# Shaping a nanobody against a bacterial phage tail protein

Target, a phage tail protein or possibly one domain of it: MARAAINVLGATGATYDFVTAGAGVIASSRKSAGVYQITGCLGMVPFPPVDDGWGYTVNQIDSRADVDIQFEEGVLTVVVTKDDKPYDLKHMITLHILVPDAPVVPMPPIEIPESVEEPEPPVEDAES

Starting nanobody (VHH): EVQLVESGGGLVQAGGSLGLSCSASGLSISDYSMGWYRQAPGKQREFVARIWKADITKYADTVKGRFTISRDNAKNTVYLQMNSLKPEDTAVYYCSSPKNGRGTYWGQGTLVTVSS

Here is the predicted structure of the unmutated complex.
């Protein structure tokens, strides 16, 4: 699994400046006021979770919003409230996510002369 | 210590309705999202519904339109109203609360059996 950071715009739920070395179609959307979804990811970082804790980054203008993040049925749901009301972030949220690995592209065999010195094999039990 | 206690399970005929309750102690449900999960014999535990602050909700596709999650913060209790029940809804139902990033609390579960 590859690791990526995704930016989700608060006003629209659109992805911003997202680049990954991984694969898969990662998409974000705004479902309603303060409710954002990310699809195509495999969950959040850190992995494995430490006490099921995750981090996020928001701009200072949004620093007093409450953020609750859950991953169920392959969908990462971000719910934002302020003063117990749904709240669209004024800026964006950055999330650290897991994404599928990129497919391995087979490399043609390299023709290397066998005279290239191999490292000495590791010493296993000499008596085995 | 956090405890979640589910109740309201039982036997019901297909097409019927049943209401489940989850009584919480040791945490305030107003501070956390609360969820319902279920596990049928021989299957993995699956998501059913979640309720967040401001009564924002999410449902599994298999239960949308039939199940309703709600809460009463004054009673520190979460509810799952199940309508139009099907035999496929037969499972042990569990209430859950995230530990505010410290894992998940689970109740003991309540058995729901839907007969055809």
């Amino acid at each position: 699994m590859a690791r990526a950071a995704i930016n989700v715009l608060g006003a629209t739920g659109a992805t911003y400046d997202f680049v990954t070395a991984g694969a898969g179609v990662i998409a974000s959307s705004r479902k309603s006021a303060g409710v954002y979804q990310i699809t195509g990811c495999l969950g959040m970082v850190p992995f494995p979770p430490v006490d099921d804790g995750w981090g996020y980054t928001v701009n200072q203008i949004d620093s007093r919003a409450d953020v609750d993040i859950q991953f169920e049925e392959g969908v990462l749901t971000v719910v934002v409230t302020k003063d117990d009301k749904p709240y669209d972030l004024k800026h964006m949220i950055t999330l650290h996510i897991l994404v599928p690995d990129a497919p391995v592209v087979p490399m043609p065999p390299i023709e290397i002369p066998e005279s290239v010195e191999e490292p000495e094999p590791p010493v296993e039990d000499a008596e085995s | 210590e956090v405890q979640l206690v589910e109740s309201g399970g039982g036997l019901v005929q297909a097409g019927g309705s049943l209401g489940l309750s989850c009584s919480a102690s040791g945490l305030s449900i107003s501070d956390y999202s609360m969820g319902w999960y279920r596990q049928a014999p021989g299957k993995q535990r699956e998501f059913v519904a979640r309720i967040w602050k401001a009564d924002i909700t999410k449902y599994a596709d298999t239960v949308k339109g039939r199940f309703t999650i709600s809460r009463d913060n004054a009673k520190n209790t979460v509810y799952l109203q199940m309508n139009s029940l099907k035999p496929e809804d037969t499972a042990v139902y569990y209430c859950s609360s995230p530990k505010n990033g410290r894992g998940t609390y689970w109740g003991q579960g309540t058995l729901v059996t839907v007969s055809s």

The site centered on an acidic target strand carrying D66, D68, Q70 and E72. Beside it lay a hydrophobic patch of target V35, V79 and P86, and a target loop spanning D51 to W54. In the starting binder, W52 and I56 covered parts of the patch, while R50, K53 and K58 formed salt bridges with the strand.

All structures and outcomes here are predictions from a structural model, plausible but never checked by experiment. Numbering is sequential along each chain rather than by an antibody scheme, and residues belong to the binder unless marked as the target's.

## The acidic strand and the neighboring loop

Round 1 introduced R50K+A54P+R102W, which was far inferior by the score to the starting design, the initial baseline. In CDR2, R50 had packed against target Q70 and formed a salt bridge with target E72, while A54 had rested on target K85 and P86. R102 in CDR3 had only grazed the target loop. The variant could not be placed reliably, and no single mutation could be blamed.

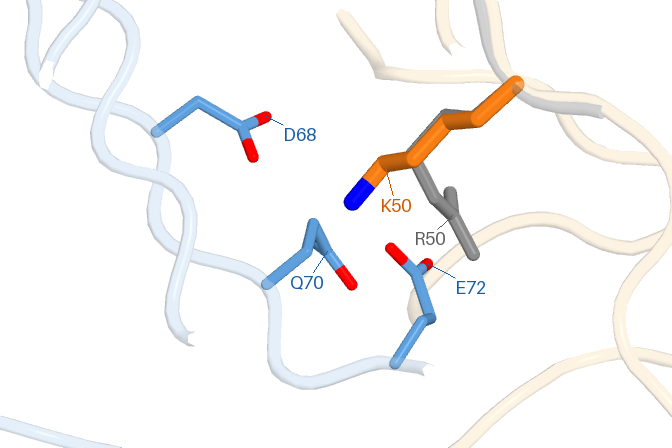
R50K overlaid on the earlier pose near target D68, Q70 and E72, with the old side chain gray, the new one orange and target residues blue. Only one of the repeated predictions is pictured each time, with dashes for its possible hydrogen bonds; the description keeps to bonds found in a majority of the models.

In round 2, K58T in CDR2 was predicted to be harmless but brought no gain, so the baseline stayed. Lysine had made a salt bridge with target E72 and hydrogen bonds to its backbone and to target T77. Threonine only brushed these residues. Elsewhere, D61 gained a backbone hydrogen bond to target E73, and W52 lost its hydrogen bond to target D68. The lysine seemed dispensable, perhaps because R50 already paired with the same glutamate.

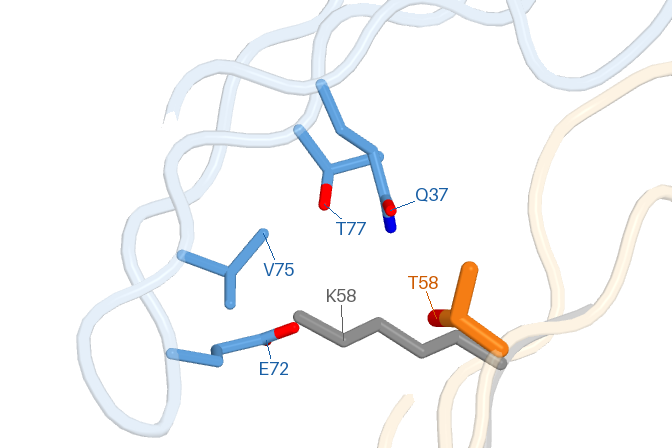
K58T beside target E72, V75 and T77.

R50A+G101R+R102N, in round 3, was inferior by the score. Alanine gave up the R50 salt bridge and hardly reached target Q70, and K58 lost its own bridge to target E72. In CDR3, R101 merely skimmed target D51, and N102 made no lasting contact. New packing by framework Y37 and F47 apparently did not make up for the lost charge pairing, although the mutations were not separated.

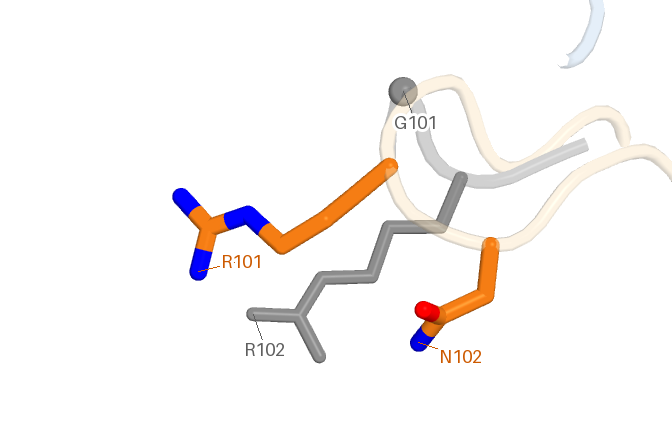
G101R+R102N with the old binder overlaid on the new pose and no target residue near enough to draw.

Round 4 tried S33Y in CDR1, and it was predicted to be very harmful. Serine had hydrogen-bonded to target D68, whereas the tyrosine variant had no dependable pose. The large ring probably needed more room than the strand allowed.

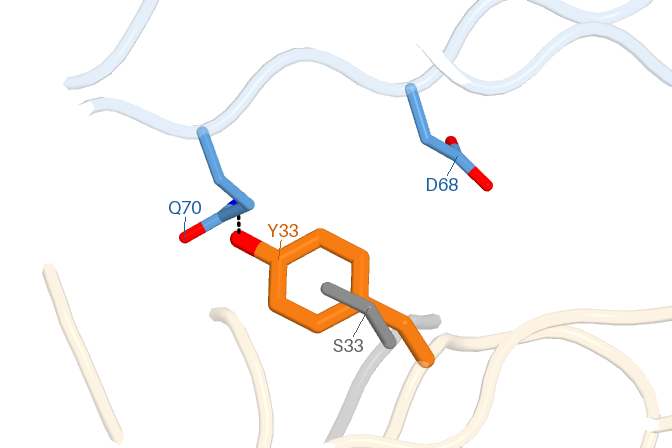
S33Y next to target D68 and Q70.

With G101N in CDR3, round 5 was inferior by the score. Glycine had lightly touched target D51, D52 and G53, and asparagine packed against target W54. However, W52 lost its hydrogen bond to target D68, and K58 lost its bonds to target E72. Similar losses were tolerated in round 2, so the contacts did not fully explain this result.

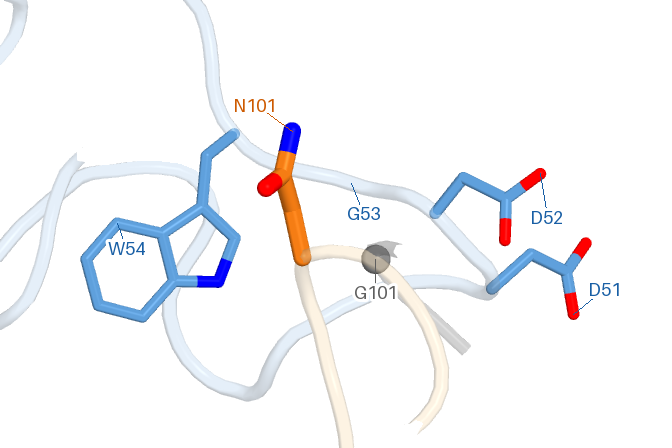
G101N beside target D51, D52, G53 and W54.

## The CDR2 face

Round 6 made W52R, a mutation predicted to be strongly harmful. Tryptophan had lain across target D68, Q70, T77 and V79 and hydrogen-bonded to the aspartate. With arginine, no convincing arrangement emerged. Even on an acidic surface, positive charge seemed a poor substitute for a broad aromatic ring.

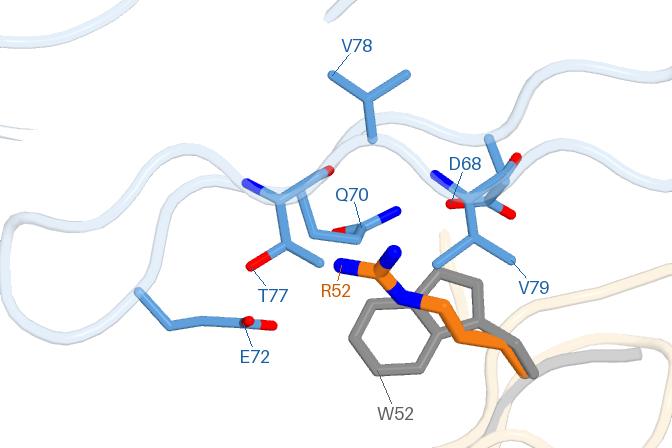
W52R overlaid on the earlier pose, with target D68, Q70, E72, T77 and V79.

K53I, in round 7, was far inferior by the score. Lysine had formed a salt bridge with target D66, and the variant's placement was uncertain. Isoleucine is shorter, branched and uncharged, so it likely left that carboxylate without a suitable partner.

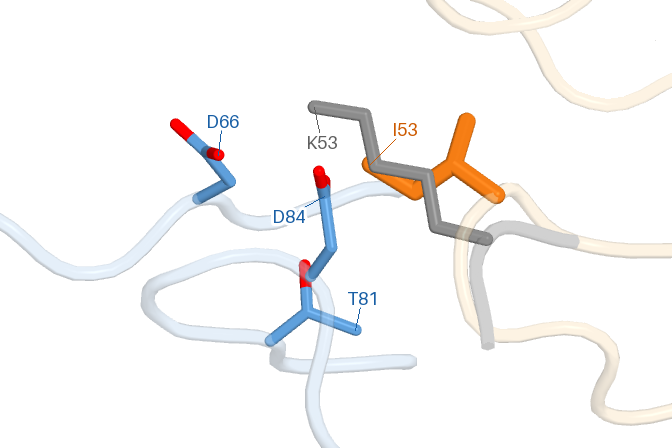
K53I overlaid on the earlier pose near target D66, T81 and D84.

Round 8 combined R50H+A54G+K58Q and was predicted to be very harmful. The mutations replaced both basic partners of target E72 and removed the methyl group that had touched target K85 and P86. No reliable pose remained. Since histidine is mostly neutral, lost charge pairing was a plausible cause, though a more flexible CDR2 could also have contributed.

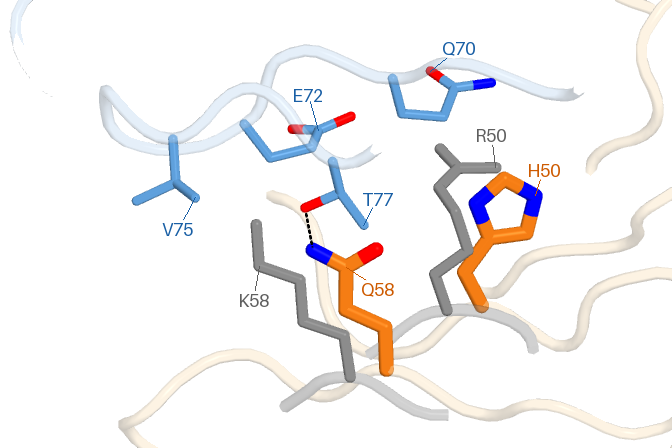
R50H+K58Q near target Q70, E72, V75 and T77.

In round 9, A54R was far inferior by the score. Alanine had fitted against target K85 and P86, while the arginine variant had no trustworthy placement. A long, positive side chain may have been both crowded there and repelled by the target lysine.

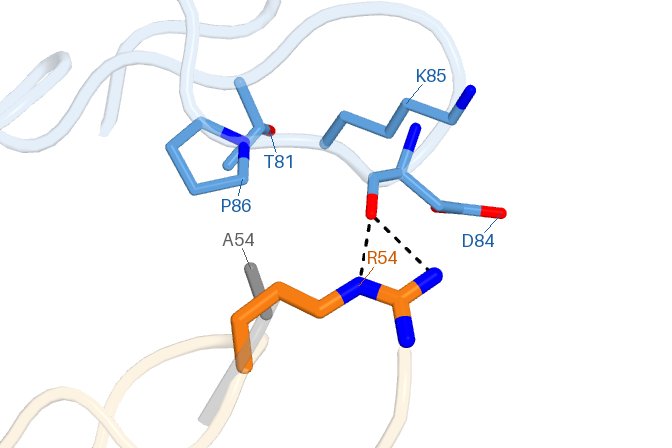
A54R beside target T81, D84, K85 and P86.

## CDR3 and CDR2 along the strand

Round 10 brought D55G+K58T+P98S, which was superior by the score and became the baseline. Position 55 in CDR2 had no steady target contact before or after, and T58 again gave up the lysine's bonds. In CDR3, proline had only grazed target Q70, whereas S98 hydrogen-bonded to it.

Its neighbors also engaged. K99 gained a salt bridge with target D66, and the N100 backbone bonded to target D68 and the backbone of target W54, although W52 lost its hydrogen bond to target D68. Removing proline may have freed CDR3 to settle along the strand, while D55G may have eased the CDR2 turn or reduced charge repulsion. K58T alone had been neutral, but neither of the others was isolated.

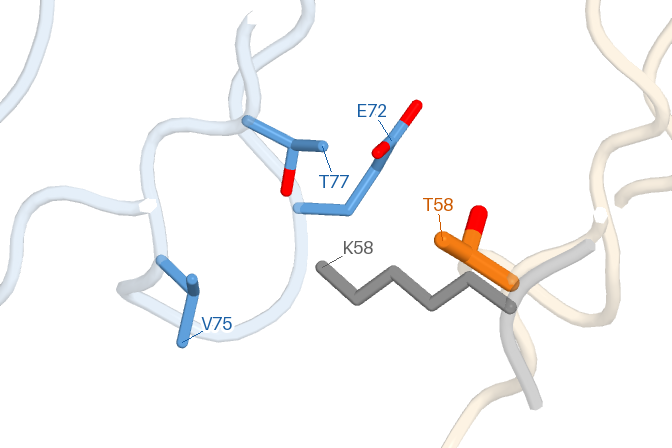
K58T near target E72, V75 and T77.

G103Y, added in round 11, was predicted to be helpful and was carried forward into the baseline. By this stage, the CDR3 glycine had no persistent target contact. Tyrosine packed against target Q70 and N100 gained packing on target G53, while R102 lost its packing on target D52. The ring probably filled available space beside the glutamine, whose flat amide can lie well against an aromatic face.

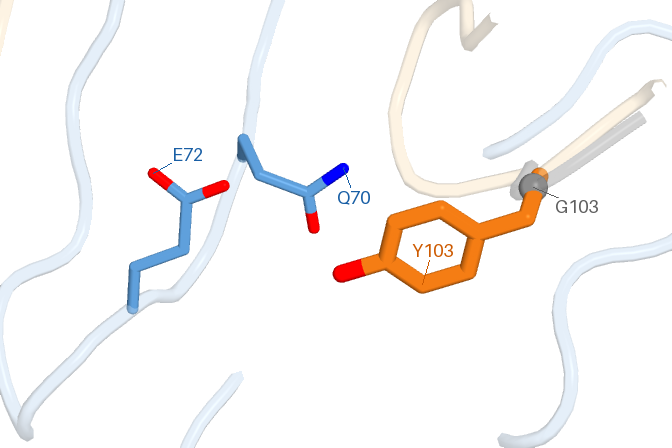
G103Y beside target Q70 and E72.

## The hydrophobic patch and its rim

Round 12 tested R50N+I56D+G101A, and the result was far inferior by the score to the updated baseline. R50 had paired with target E72, I56 had covered target V35, V79 and P86, and G101 had shared a backbone hydrogen bond with target I69. The variant could not be positioned with confidence. Possible causes were the lost salt bridge, a carboxylate on a nonpolar patch, and a methyl group restricting the CDR3 backbone.

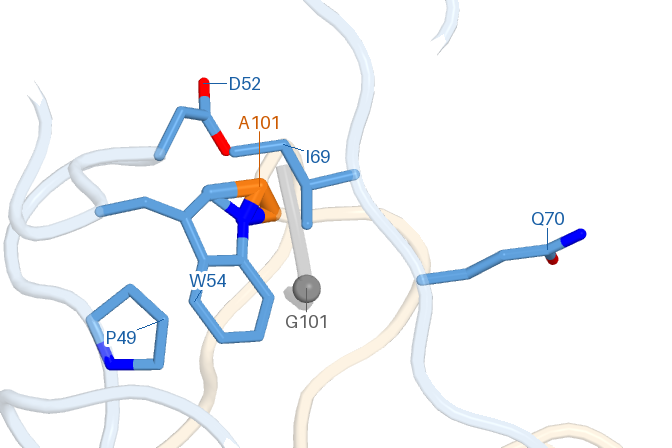
G101A among target P49, D52, W54, I69 and Q70.

In round 13, I56L in CDR2 was predicted to be harmful. Leucine kept the packing on target V35 but not on target V79 or P86. S33 also lost its hydrogen bond to target D68, and Y103 its packing on target Q70, although K53 gained a salt bridge with target D84. The two side chains are isomers, which suggested that branching mattered as well as hydrophobicity.

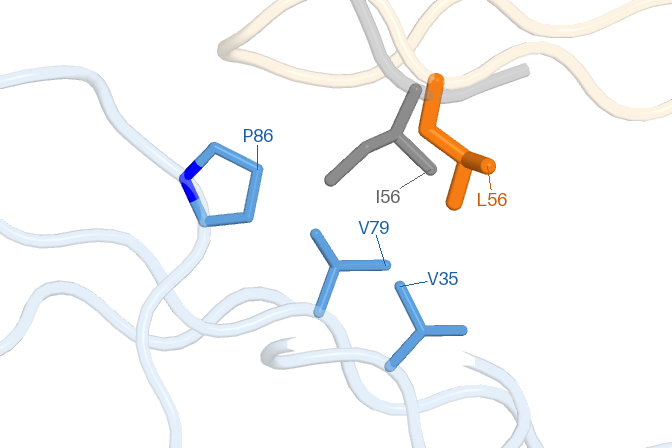
I56L against target V35, V79 and P86.

A54T made round 14 inferior by the score. Alanine's packing on target K85 and P86 gave way to glancing contact with target V79 and T81. I56 came off target V79, S33 lost its bond to target D68, and K53 stopped packing on target D66. The branched threonine may have pushed CDR2 out of position, consistent with the limited room suggested by A54R.

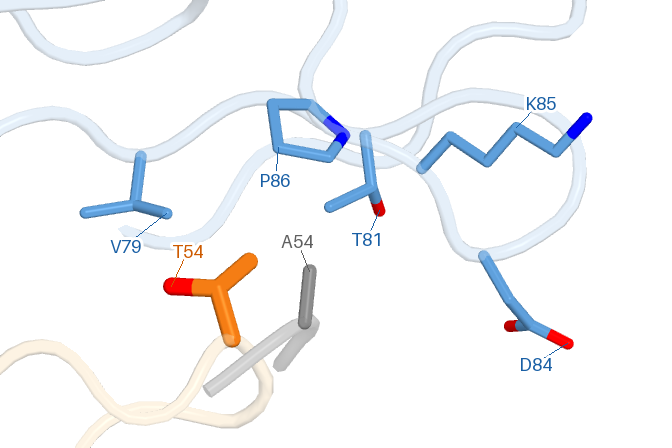
A54T near target V79, T81, K85 and P86.

Round 15 combined S33P+I56L+S98Q and was predicted to be severely harmful. Proline removed the hydroxyl that had bonded to target D68, leucine reshaped the contact with the patch, and glutamine enlarged a residue that by then only skimmed target D68 and Q70. No credible pose was found. The drop exceeded that of I56L alone, suggesting a further cost from one or both of the other mutations.

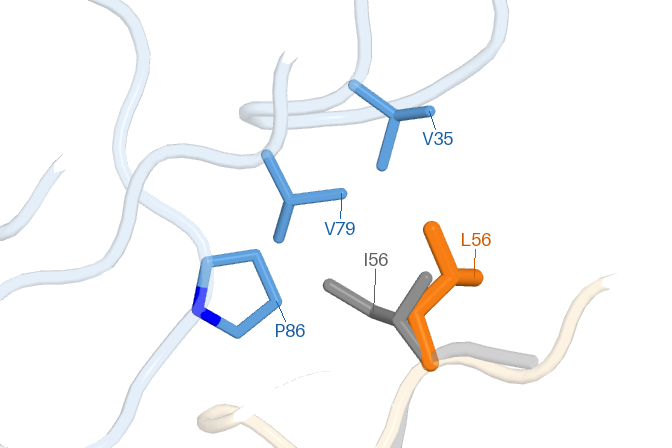
I56L overlaid on the earlier pose, with target V35, V79 and P86.

## Around target D66 and D68

S33M+R50N+K99N, in round 16, was far inferior by the score. Methionine packed against target Q70 in place of serine's hydrogen bond to target D68. N50 and N99 made only light contacts where the original residues had formed salt bridges with target E72 and D66, respectively. Y37 gained packing on target E72 and Y103 hydrogen-bonded to it, but these neutral contacts apparently could not replace what was lost.

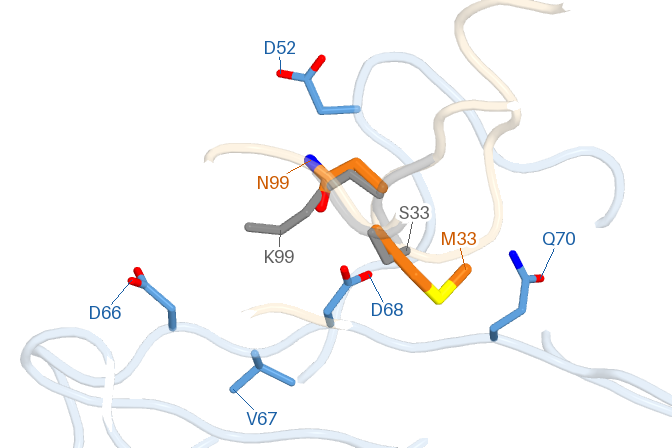
S33M+K99N beside target D52, D66, D68 and Q70.

Round 17 introduced W52N+K53Y+N100Y, which was predicted to be very harmful. It removed the broad ring and the salt bridge to target D66 from CDR2. In CDR3, N100 had nestled against target G53 and W54, with hydrogen bonds to target D68 and the backbones of target W54, V67 and I69. Tyrosine may have been too bulky there, but the variant had no reliable pose, and other substitutions at 52 or 53 alone had already been very harmful.

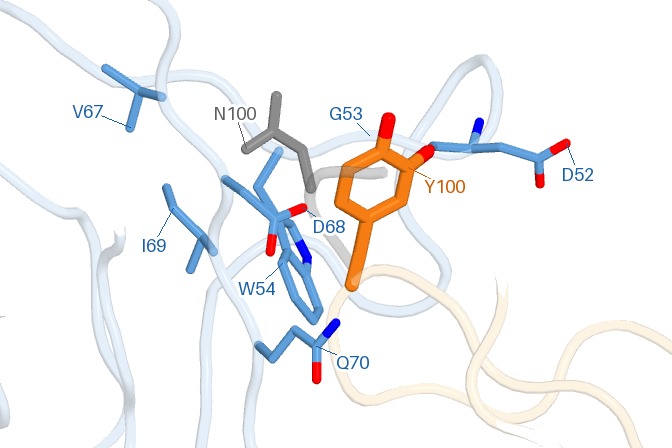
N100Y among target G53, W54, V67, D68 and I69.

## The assembled interface

The best design was the baseline from round 11, carrying D55G+K58T+P98S+G103Y. It was far superior to the start by the score, and its interface was predicted with confidence.

Final nanobody: EVQLVESGGGLVQAGGSLGLSCSASGLSISDYSMGWYRQAPGKQREFVARIWKAGITTYADTVKGRFTISRDNAKNTVYLQMNSLKPEDTAVYYCSSSKNGRYTYWGQGTLVTVSS

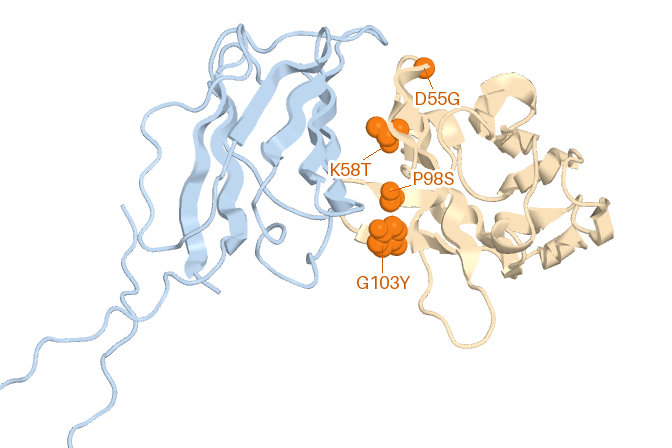
The whole final complex, with the target pale blue, the binder pale orange and side chains that differ from the start as orange spheres.

The predictions favored a binder that met the acidic strand with well-placed positive charges: R50 at target E72, and K53 and K99 at target D66. Of these, only K53 was tested alone, while the lysine at 58 was dispensable. They also favored a small hydrogen-bonding serine at 33, a broad tryptophan at 52, a compact alanine at 54 and isoleucine at 56 on the hydrophobic patch.

In CDR3, the preferred arrangement had N100 and G101 close enough to hydrogen-bond with the target backbone, and tyrosine at 103 against target Q70. Glycine at 55 and serine at 98 were supported only as part of a combination. The predictions argued against adding bulk at 33, 54 or 101, changing the branching at 56, or stripping target E72 of all its basic partners. Arginine at 52 or 54 was also disfavored, so positive charge appeared useful only where the side chain fitted and could reach a carboxylate.